Side-chain replacements in a minibinder for a thioredoxin-like protein

The target is a thioredoxin-like fold domain-containing protein.

Target sequence: MKVEIFGSGCPRCKQTEKVMKMAVEELGTNATVEKVTDMMVMMEKGIISTPAVAIDGEIVLSGKIPSLEEAKKLLKNRL

Starting binder sequence: SRLAAQLARRAEAAVQFAKDAVDELKKQGKSKKEIKDALRKIFDAAKAEIRKLGKKKGDPALAEIFVMMLNNEHRNLVLSLN

The two are predicted to dock like this:
């Protein structure tokens, strides 16, 4: 399971990355969490609202920072 | 496309410039209102530049995608001040 966080590396995007990593850790999954900051990549994927989260290539959240419970739910839907 | 790469680089540079400006203005003790006003000027100029390049190169629709990305980045920086 691959988790991608899209954004410019601003505080909101960093907080989103932090929350997703915490959720992965608390669920004990072997998911990887990766940042994507390249706007060309975001354009190619149709991402114009950040922070955005993709799980296994599917966008599951955009334009907001998830709560920890939201993040866990998003990951559990893929287990 | 080469135009998409040019627009992406210009938008990314504008965002980095805006982030650096926020950091510098905070160090100077500027108010949130003053920082928001500076951000508005920076992003307005960046969007104008992006639109100008898109029109010059014959793809204004592509430029509008990067304008939307800049609007999102502007909003993120403003929200980060709270």
């Amino acid at each position: 399971m691959k988790v991608e966080i899209f954004g410019s590396g601003c505080p909101r995007c960093k907080q989103t990355e932090k929350v997703m990593k915490m959720a992965v850790e608390e669920l004990g999954t072997n998911a990887t969490v990766e940042k994507v900051t390249d706007m060309m990549v975001m354009m190619e994927k149709g991402i114009i609202s950040t922070p955005a989260v993709a799980i296994d290539g599917e966008i599951v959240l955009s334009g907001k920072i998830p709560s920890l419970e939201e993040a866990k739910k998003l990951l559990k839907n893929r287990l | 496309s080469r135009l998409a790469a040019q627009l992406a680089r210009r938008a990314e540079a504008a965002v980095q410039f805006a982030k650096d400006a926020v950091d510098e203005l905070k160090k100077q003790g500027k108010s949130k209102k003053e920082i928001k006003d500076a951000l508005r000027k920076i992003f307005d100029a960046a969007k104008a530049e992006i639109r100008k390049l898109g029109k010059k190169k014959g793809d204004p629709a592509l430029a509008e995608i990067f304008v939307m990305m800049l609007n999102n980045e502007h909003r993120n920086l403003v929200l980060s001040l709270n």

All structures and binding outcomes here are computed predictions, with no experiments behind them.

1. The binder's Glu73, in helix 3, hydrogen-bonds to the target's Ser8 and Thr50 and rests against its Met39. Would you expect changing glutamate 73 to aspartate to destabilise the modelled complex?

Result: Yes, the complex is likely destabilised, and no reliable binding pose emerges. Aspartate keeps the charge but is one carbon shorter, so it may fall short of its partners. The starting binder remains the best design so far.

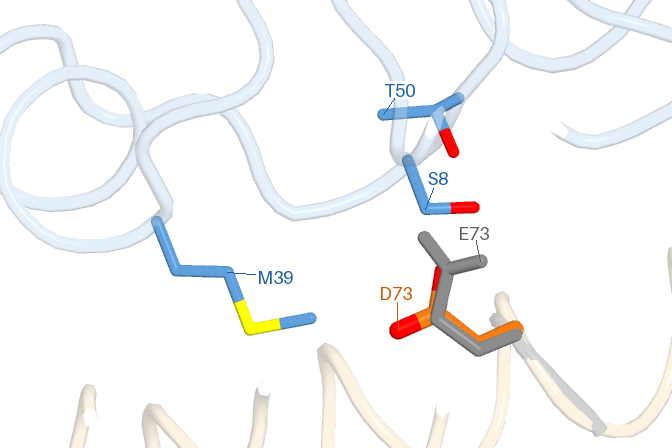
Glutamate 73 to aspartate, overlaid on the earlier pose near target Ser8, Met39 and Thr50, with the old side chain gray, the new one orange and target residues blue. Each close-up shows one of several predicted models, with close polar atoms joined by dashes; the text goes by what most predictions agree on, which may be fewer bonds.

2. The binder's Met69, in helix 3, lies against the target's Met39, Met42, Met43 and Ile48. What would you expect from changing methionine 69 to isoleucine?

Result: Expect weaker binding, with the binder's placement uncertain. Both residues are hydrophobic, but short, branched isoleucine probably cannot follow this surface as flexible methionine does.

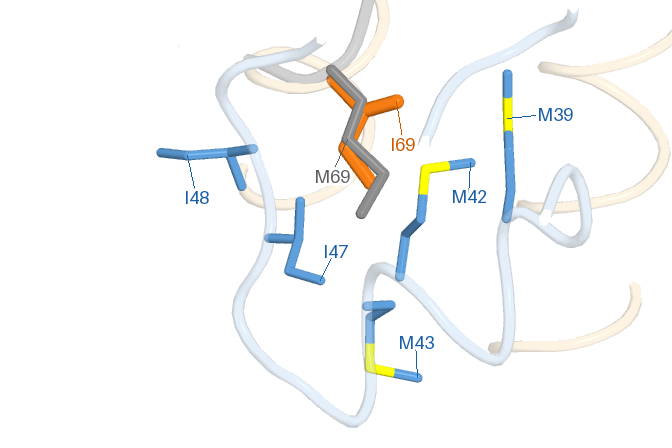
Methionine 69 to isoleucine, with target Met39, Met42, Met43 and Ile48.

3. The binder's Val15, in helix 1, only grazes the target's Ser8 and Met39. What does changing valine 15 to asparagine do to predicted binding?

Result: It weakens predicted binding and leaves the pose in doubt. Such light contacts explain little, though a polar amide may be awkward to bury beside a methionine.

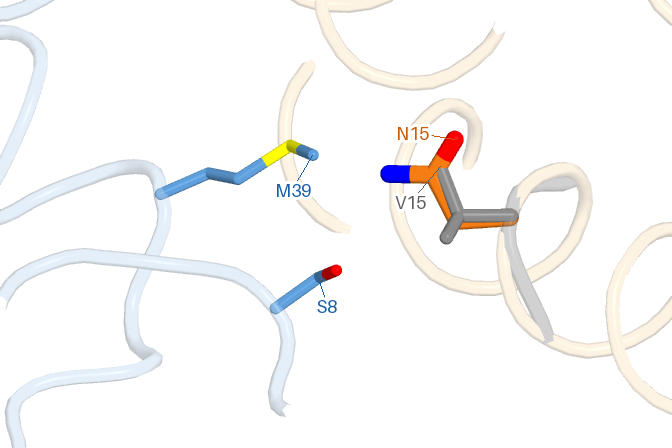
Valine 15 to asparagine, overlaid on the earlier pose near target Ser8 and Met39.

4. This mutant has two replacements in helix 1: alanine 5 to arginine and glutamate 12 to glutamine. Ala5 hardly reaches the target's Met40, while Glu12 packs against the target's Met39, hydrogen-bonds to its backbone and sits near the like-charged Asp38. How should the mutant rank against the best design so far?

Result: Above it in predicted binding, so both replacements carry forward. Arg5 leans on the target's Met40, and Gln12 keeps the Met39 contacts while adding a hydrogen bond to the backbone of Thr37. Elsewhere, binder Ala11 meets target Met39 and binder Asn72 bonds to the target's Ile48 backbone, though a few contacts with target Cys10 and Thr50 lapse. Extra packing and relief of charge repulsion could both help, but their shares cannot be separated.

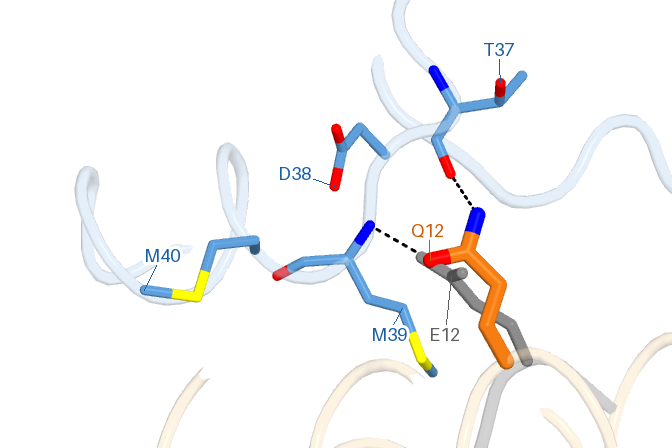
Glutamate 12 to glutamine, with target Thr37, Asp38, Met39 and Met40.

5. Near the end of helix 3, the binder's Ser80 touches the target's Pro11. Does changing serine 80 to alanine improve predicted binding?

Result: No, it is predicted to be roughly neutral, and Ser80 stays. Alanine makes the same contact, suggesting that the hydroxyl adds little.

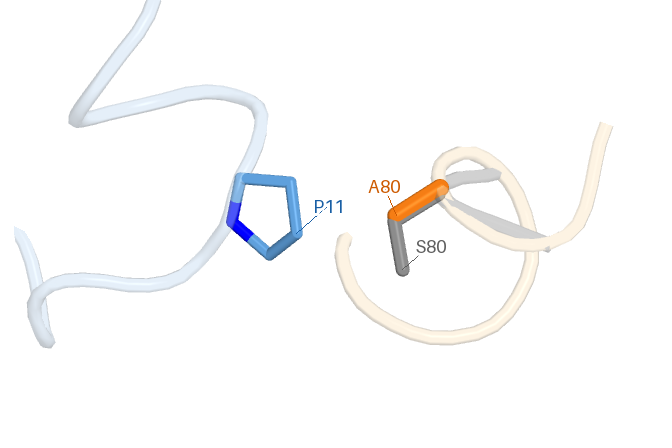
Serine 80 to alanine, beside target Pro11.

6. This mutant combines valine 15 to isoleucine with asparagine 72 to glutamate. Val15 brushes the target's Ser8 and Met39. Asn72, in helix 3, lies along the target's Ile48 and Ser49 and hydrogen-bonds to Thr50 and to the backbone of Ile48 and Thr50. Is the mutant predicted to be a worse binder than the best design so far?

Result: Yes, it is predicted to bind far worse, with no dependable pose. Glutamate is longer than asparagine and cannot donate hydrogen bonds to backbone carbonyls. The larger isoleucine might also crowd the interface, so either replacement could be responsible.

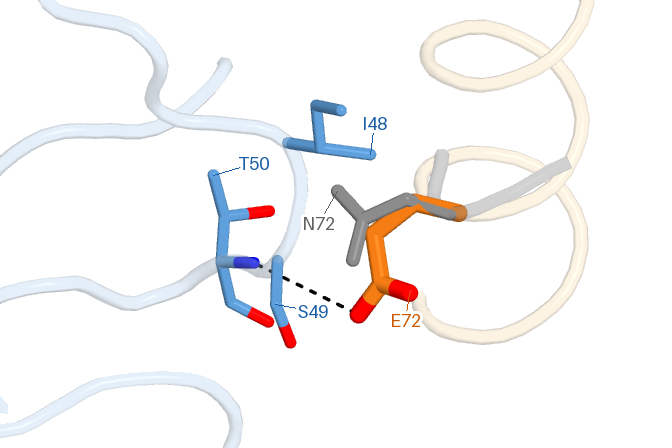
Asparagine 72 to glutamate, with target Ile48, Ser49 and Thr50.

7. The binder's Gln12 packs against the target's Met39 and hydrogen-bonds to the backbone of Thr37 and Met39. Would you expect changing glutamine 12 to glycine to destabilise the modelled complex?

Result: Yes, it is likely destabilised severely, and the prediction settles on no clear arrangement. Glycine has no side chain to make these contacts and may also loosen helix 1.

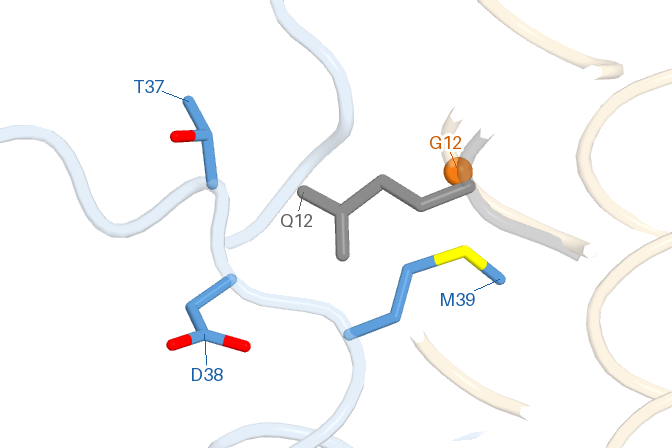
Glutamine 12 to glycine, with target Thr37, Asp38 and Met39.

8. The binder's Leu79, late in helix 3, rests against the target's Arg12. What would you expect from changing leucine 79 to arginine?

Result: Expect weaker binding. Arg79 still touches the target's Arg12 but brings a positive charge next to it. The binder's Arg75 is no longer close to that residue, yet the new repulsion probably outweighs any relief.

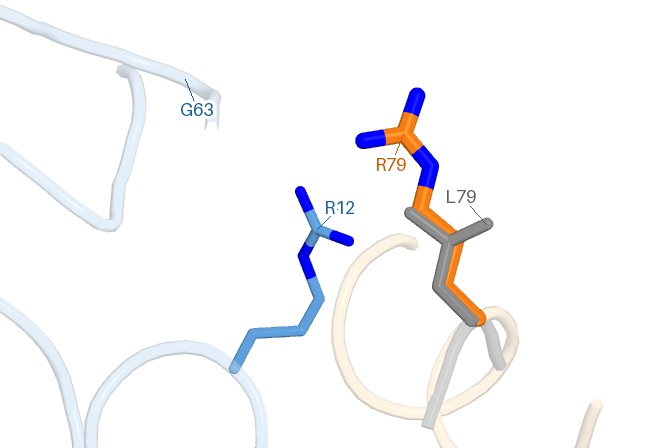
Leucine 79 to arginine, with target Arg12 and Gly63.

9. The binder's Leu77, in helix 3, makes only glancing contact with the target's Cys10. What does changing leucine 77 to tyrosine do to predicted binding?

Result: Nothing notable; predicted binding holds steady, and Leu77 stays. The ring lies against the target's Cys10 and Pro11, but this added contact brings no evident gain.

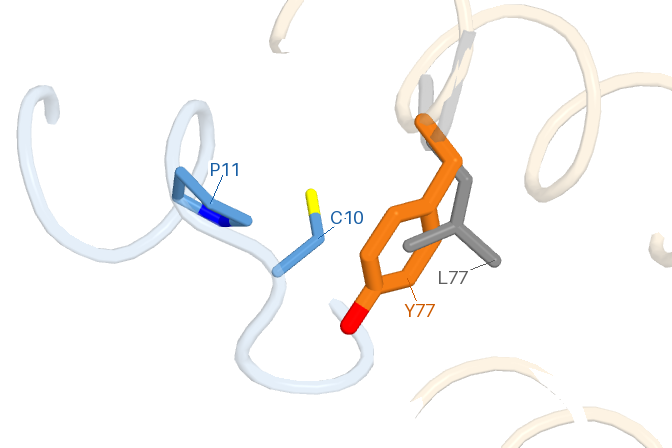
Leucine 77 to tyrosine, with target Cys10 and Pro11.

10. This mutant pairs alanine 8 to glycine, in helix 1, with phenylalanine 66 to leucine, in helix 3. Ala8 touches the target's Met40, and Phe66 its Met43. How should the mutant rank against the best design so far?

Result: Far below it in predicted binding, without a trustworthy pose. Both replacements trim hydrophobic surface facing the target's methionines, and glycine tends to weaken helices. Which matters more is unknown.

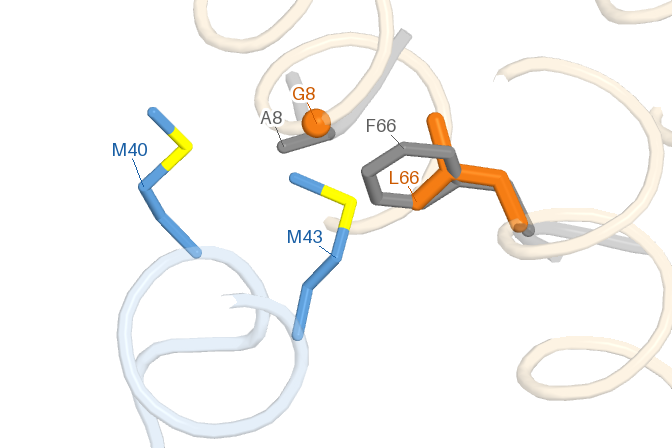
Alanine 8 to glycine and phenylalanine 66 to leucine, with target Met40 and Met43.

11. The binder's Met69 still nestles among the target's Met39, Met42, Met43 and Ile48. Does changing methionine 69 to arginine improve predicted binding?

Result: No, it makes predicted binding much worse and the pose unreliable. Arginine is long and flexible, but its charge would be costly to bury here. Taken with the isoleucine mutant, this suggests that both shape and hydrophobicity matter.

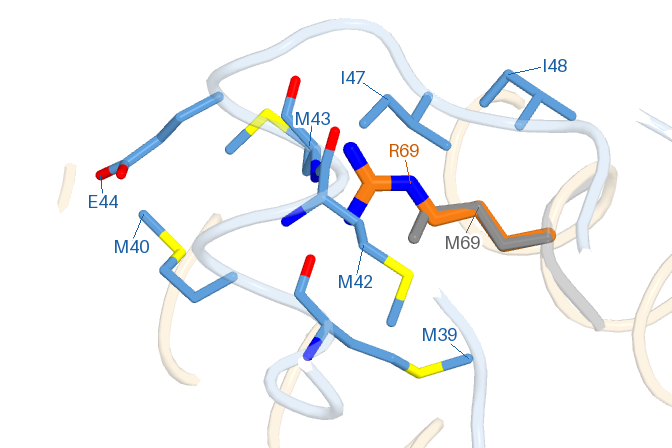
Methionine 69 to arginine, overlaid on the earlier pose near target Met39, Met42, Met43 and Ile48.

12. The binder's Lys19, in helix 1, hydrogen-bonds to the backbone of the target's Ser8. After changing lysine 19 to methionine, is the binder predicted to be worse than the best design so far?

Result: No, it is predicted to bind better, and Met19 is kept alongside Arg5 and Gln12. The hydrogen bond gives way to packing against the target's Cys10. A nonpolar chain may suit this loop because it covers the cysteine without drawing a charge away from water.

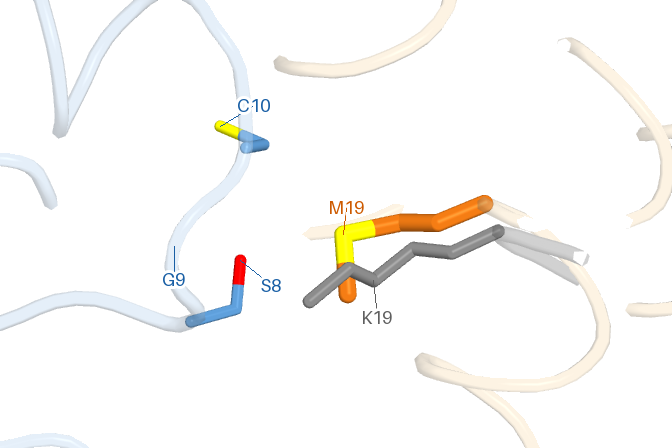
Lysine 19 to methionine, with target Ser8, Gly9 and Cys10.

13. The binder's Ala8 now touches both Met39 and Met40 of the target. Would you expect changing alanine 8 to isoleucine to destabilise the modelled complex?

Result: Yes, the complex is likely destabilised. Ile8 meets the same two methionines, but binder Ala4 loses contact with target Met40, and binder Gln12 loses its hydrogen bond to the target's Met39 backbone. The added bulk seems to prop helix 1 away from the surface.

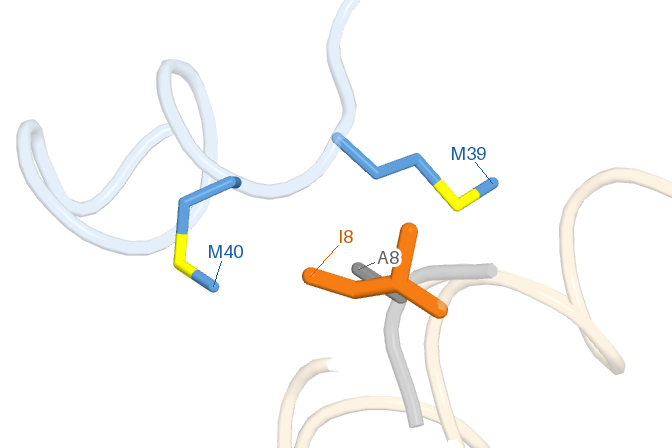
Alanine 8 to isoleucine, with target Met39 and Met40.

14. The binder's Asn76, in helix 3, packs against the target's Cys10 and Arg12 and hydrogen-bonds to Arg12 and to both the side chain and backbone of Thr50. What would you expect from changing asparagine 76 to aspartate?

Result: Expect weaker binding. Asp76 forms a salt bridge with the target's Arg12 but gives up the Cys10 contact and the bonds to Thr50. One charge pair apparently cannot make up for an amide that both donates and accepts hydrogen bonds.

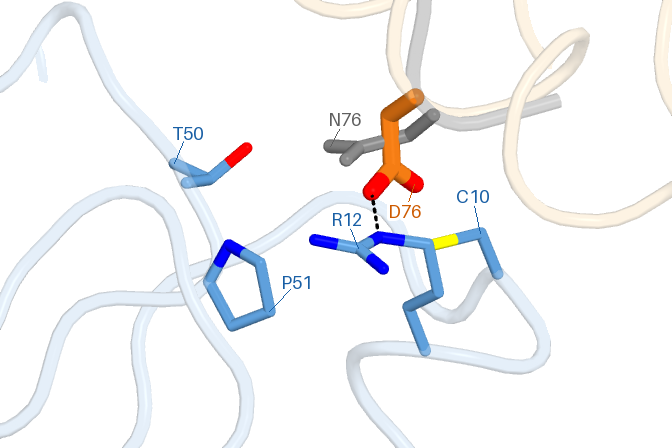
Asparagine 76 to aspartate, with target Cys10, Arg12, Thr50 and Pro51.

15. This mutant joins alanine 11 to aspartate with asparagine 76 to serine. Ala11, in helix 1, touches the target's Met39, while Asn76 links the target's Cys10, Arg12 and Thr50. What does the pair do to predicted binding?

Result: It greatly weakens predicted binding, and no convincing pose is found. Aspartate puts a charge against a methionine, and serine is probably too short to span asparagine's partners. Either or both could account for the loss.

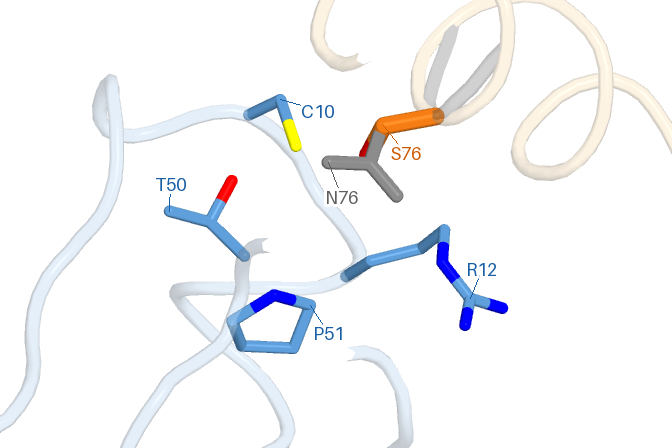
Asparagine 76 to serine, overlaid on the earlier pose near target Cys10, Arg12, Thr50 and Pro51.

16. At this stage the binder's Glu73 hydrogen-bonds to the target's Ser8. How should the glutamate 73 to arginine mutant rank against the best design so far?

Result: Far below it in predicted binding, with its placement unresolved. Arginine is bulkier, oppositely charged and unable to accept the hydrogen bond. Since aspartate also fared poorly, this position seems to need an acceptor of the right length.

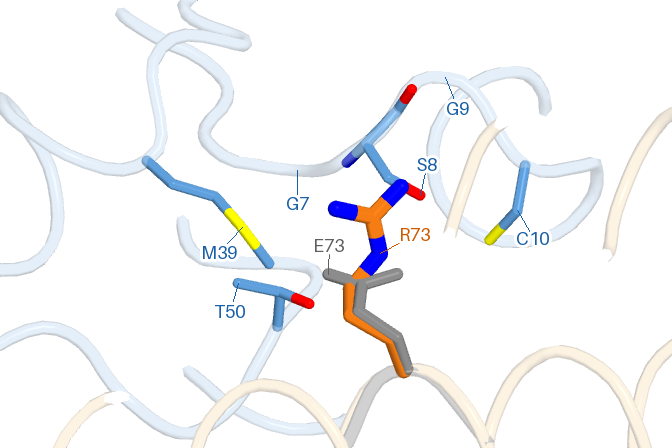
Glutamate 73 to arginine, overlaid on the earlier pose near target Ser8, Cys10, Met39 and Thr50.

17. This mutant carries methionine 69 to alanine and glutamate 73 to aspartate. Met69 contacts the target's Met39, Met42, Met43 and Ile48, and Glu73 bonds to its Ser8. Does the pair improve predicted binding?

Result: No, it makes predicted binding far worse, with no credible pose. Alanine would leave the hydrophobic patch largely unfilled. Aspartate was already unfavorable alone in the starting binder, so both may contribute.

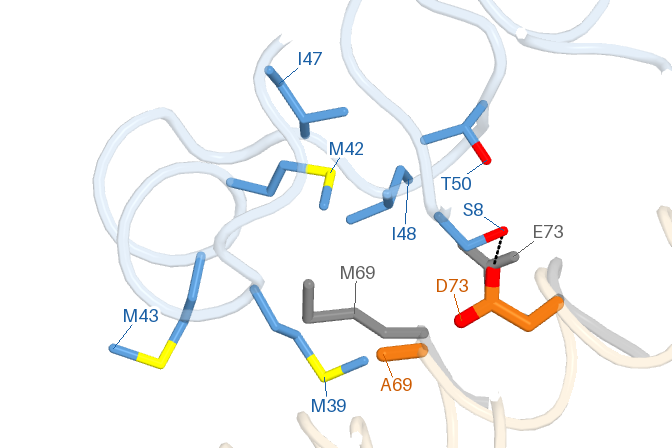
Methionine 69 to alanine and glutamate 73 to aspartate, with target Ser8, Met39, Met42, Met43, Ile48 and Thr50.

18. The binder's Leu79 still lies against the target's Arg12. After changing leucine 79 to glutamate, is the binder predicted to be worse than the best design so far?

Result: No, it is predicted to bind better, and Glu79 is kept. It preserves the packing and adds a salt bridge to the target's Arg12, the converse of the repulsion seen with arginine. Unlike aspartate at position 76, it gains the charge pair without giving up hydrogen bonds.

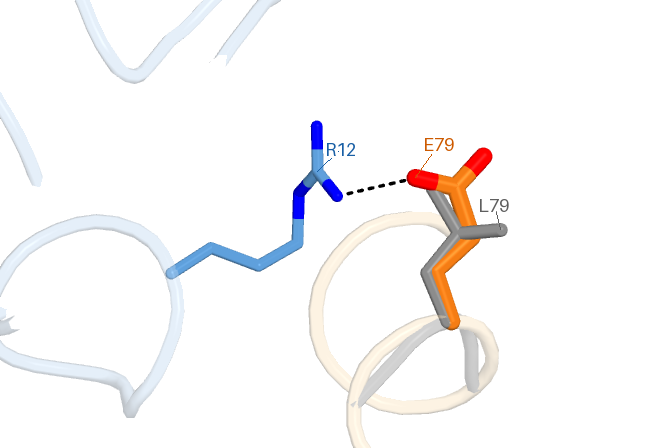
Leucine 79 to glutamate, beside target Arg12.

The best design overall carries alanine 5 to arginine, glutamate 12 to glutamine, lysine 19 to methionine and leucine 79 to glutamate. It is predicted to bind far better than the starting binder, with a confidently modelled interface.

Final binder sequence: SRLARQLARRAQAAVQFAMDAVDELKKQGKSKKEIKDALRKIFDAAKAEIRKLGKKKGDPALAEIFVMMLNNEHRNLVESLN

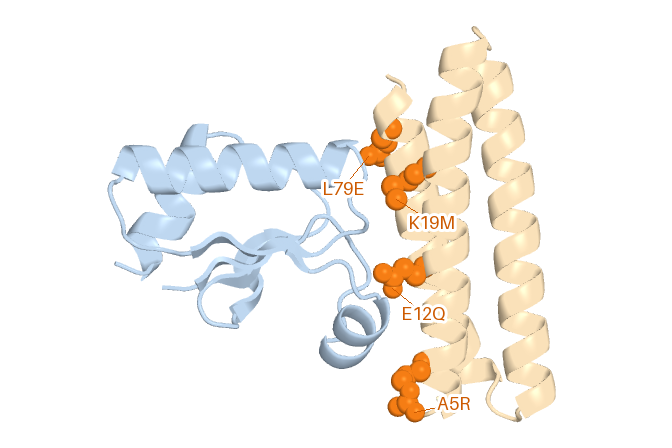
The whole final complex, with the target pale blue, the binder pale orange and side chains that differ from the start as orange spheres.

The predictions favor a close hydrophobic fit over the target's Met39, Met40, Met42, Met43 and Ile48. Binder position 69 does best with flexible methionine, flanked by Met68 and Phe66. Position 8 favors a small alanine, which seems to let helix 1 lie close, and position 15 prefers valine to asparagine. Neutral Gln12 and long Arg5 are favored as a pair.

Along the target's loops, the predictions favor polar side chains of the right reach: the binder's Asn72 against target Ile48 to Thr50, its Glu73 toward Ser8 and Thr50, and its Asn76 between Arg12 and Thr50. They also favor methionine at binder position 19, against target Cys10, and glutamate at 79, beside target Arg12. Binder positions 77 and 80 each tolerate the one alternative tried.

The predictions argue against burying charge among the target's methionines, placing a positive residue beside its Arg12, adding bulk at binder position 8, stripping the side chain from position 12, changing the length of Glu73, or trading Asn76's hydrogen bonds for a single salt bridge.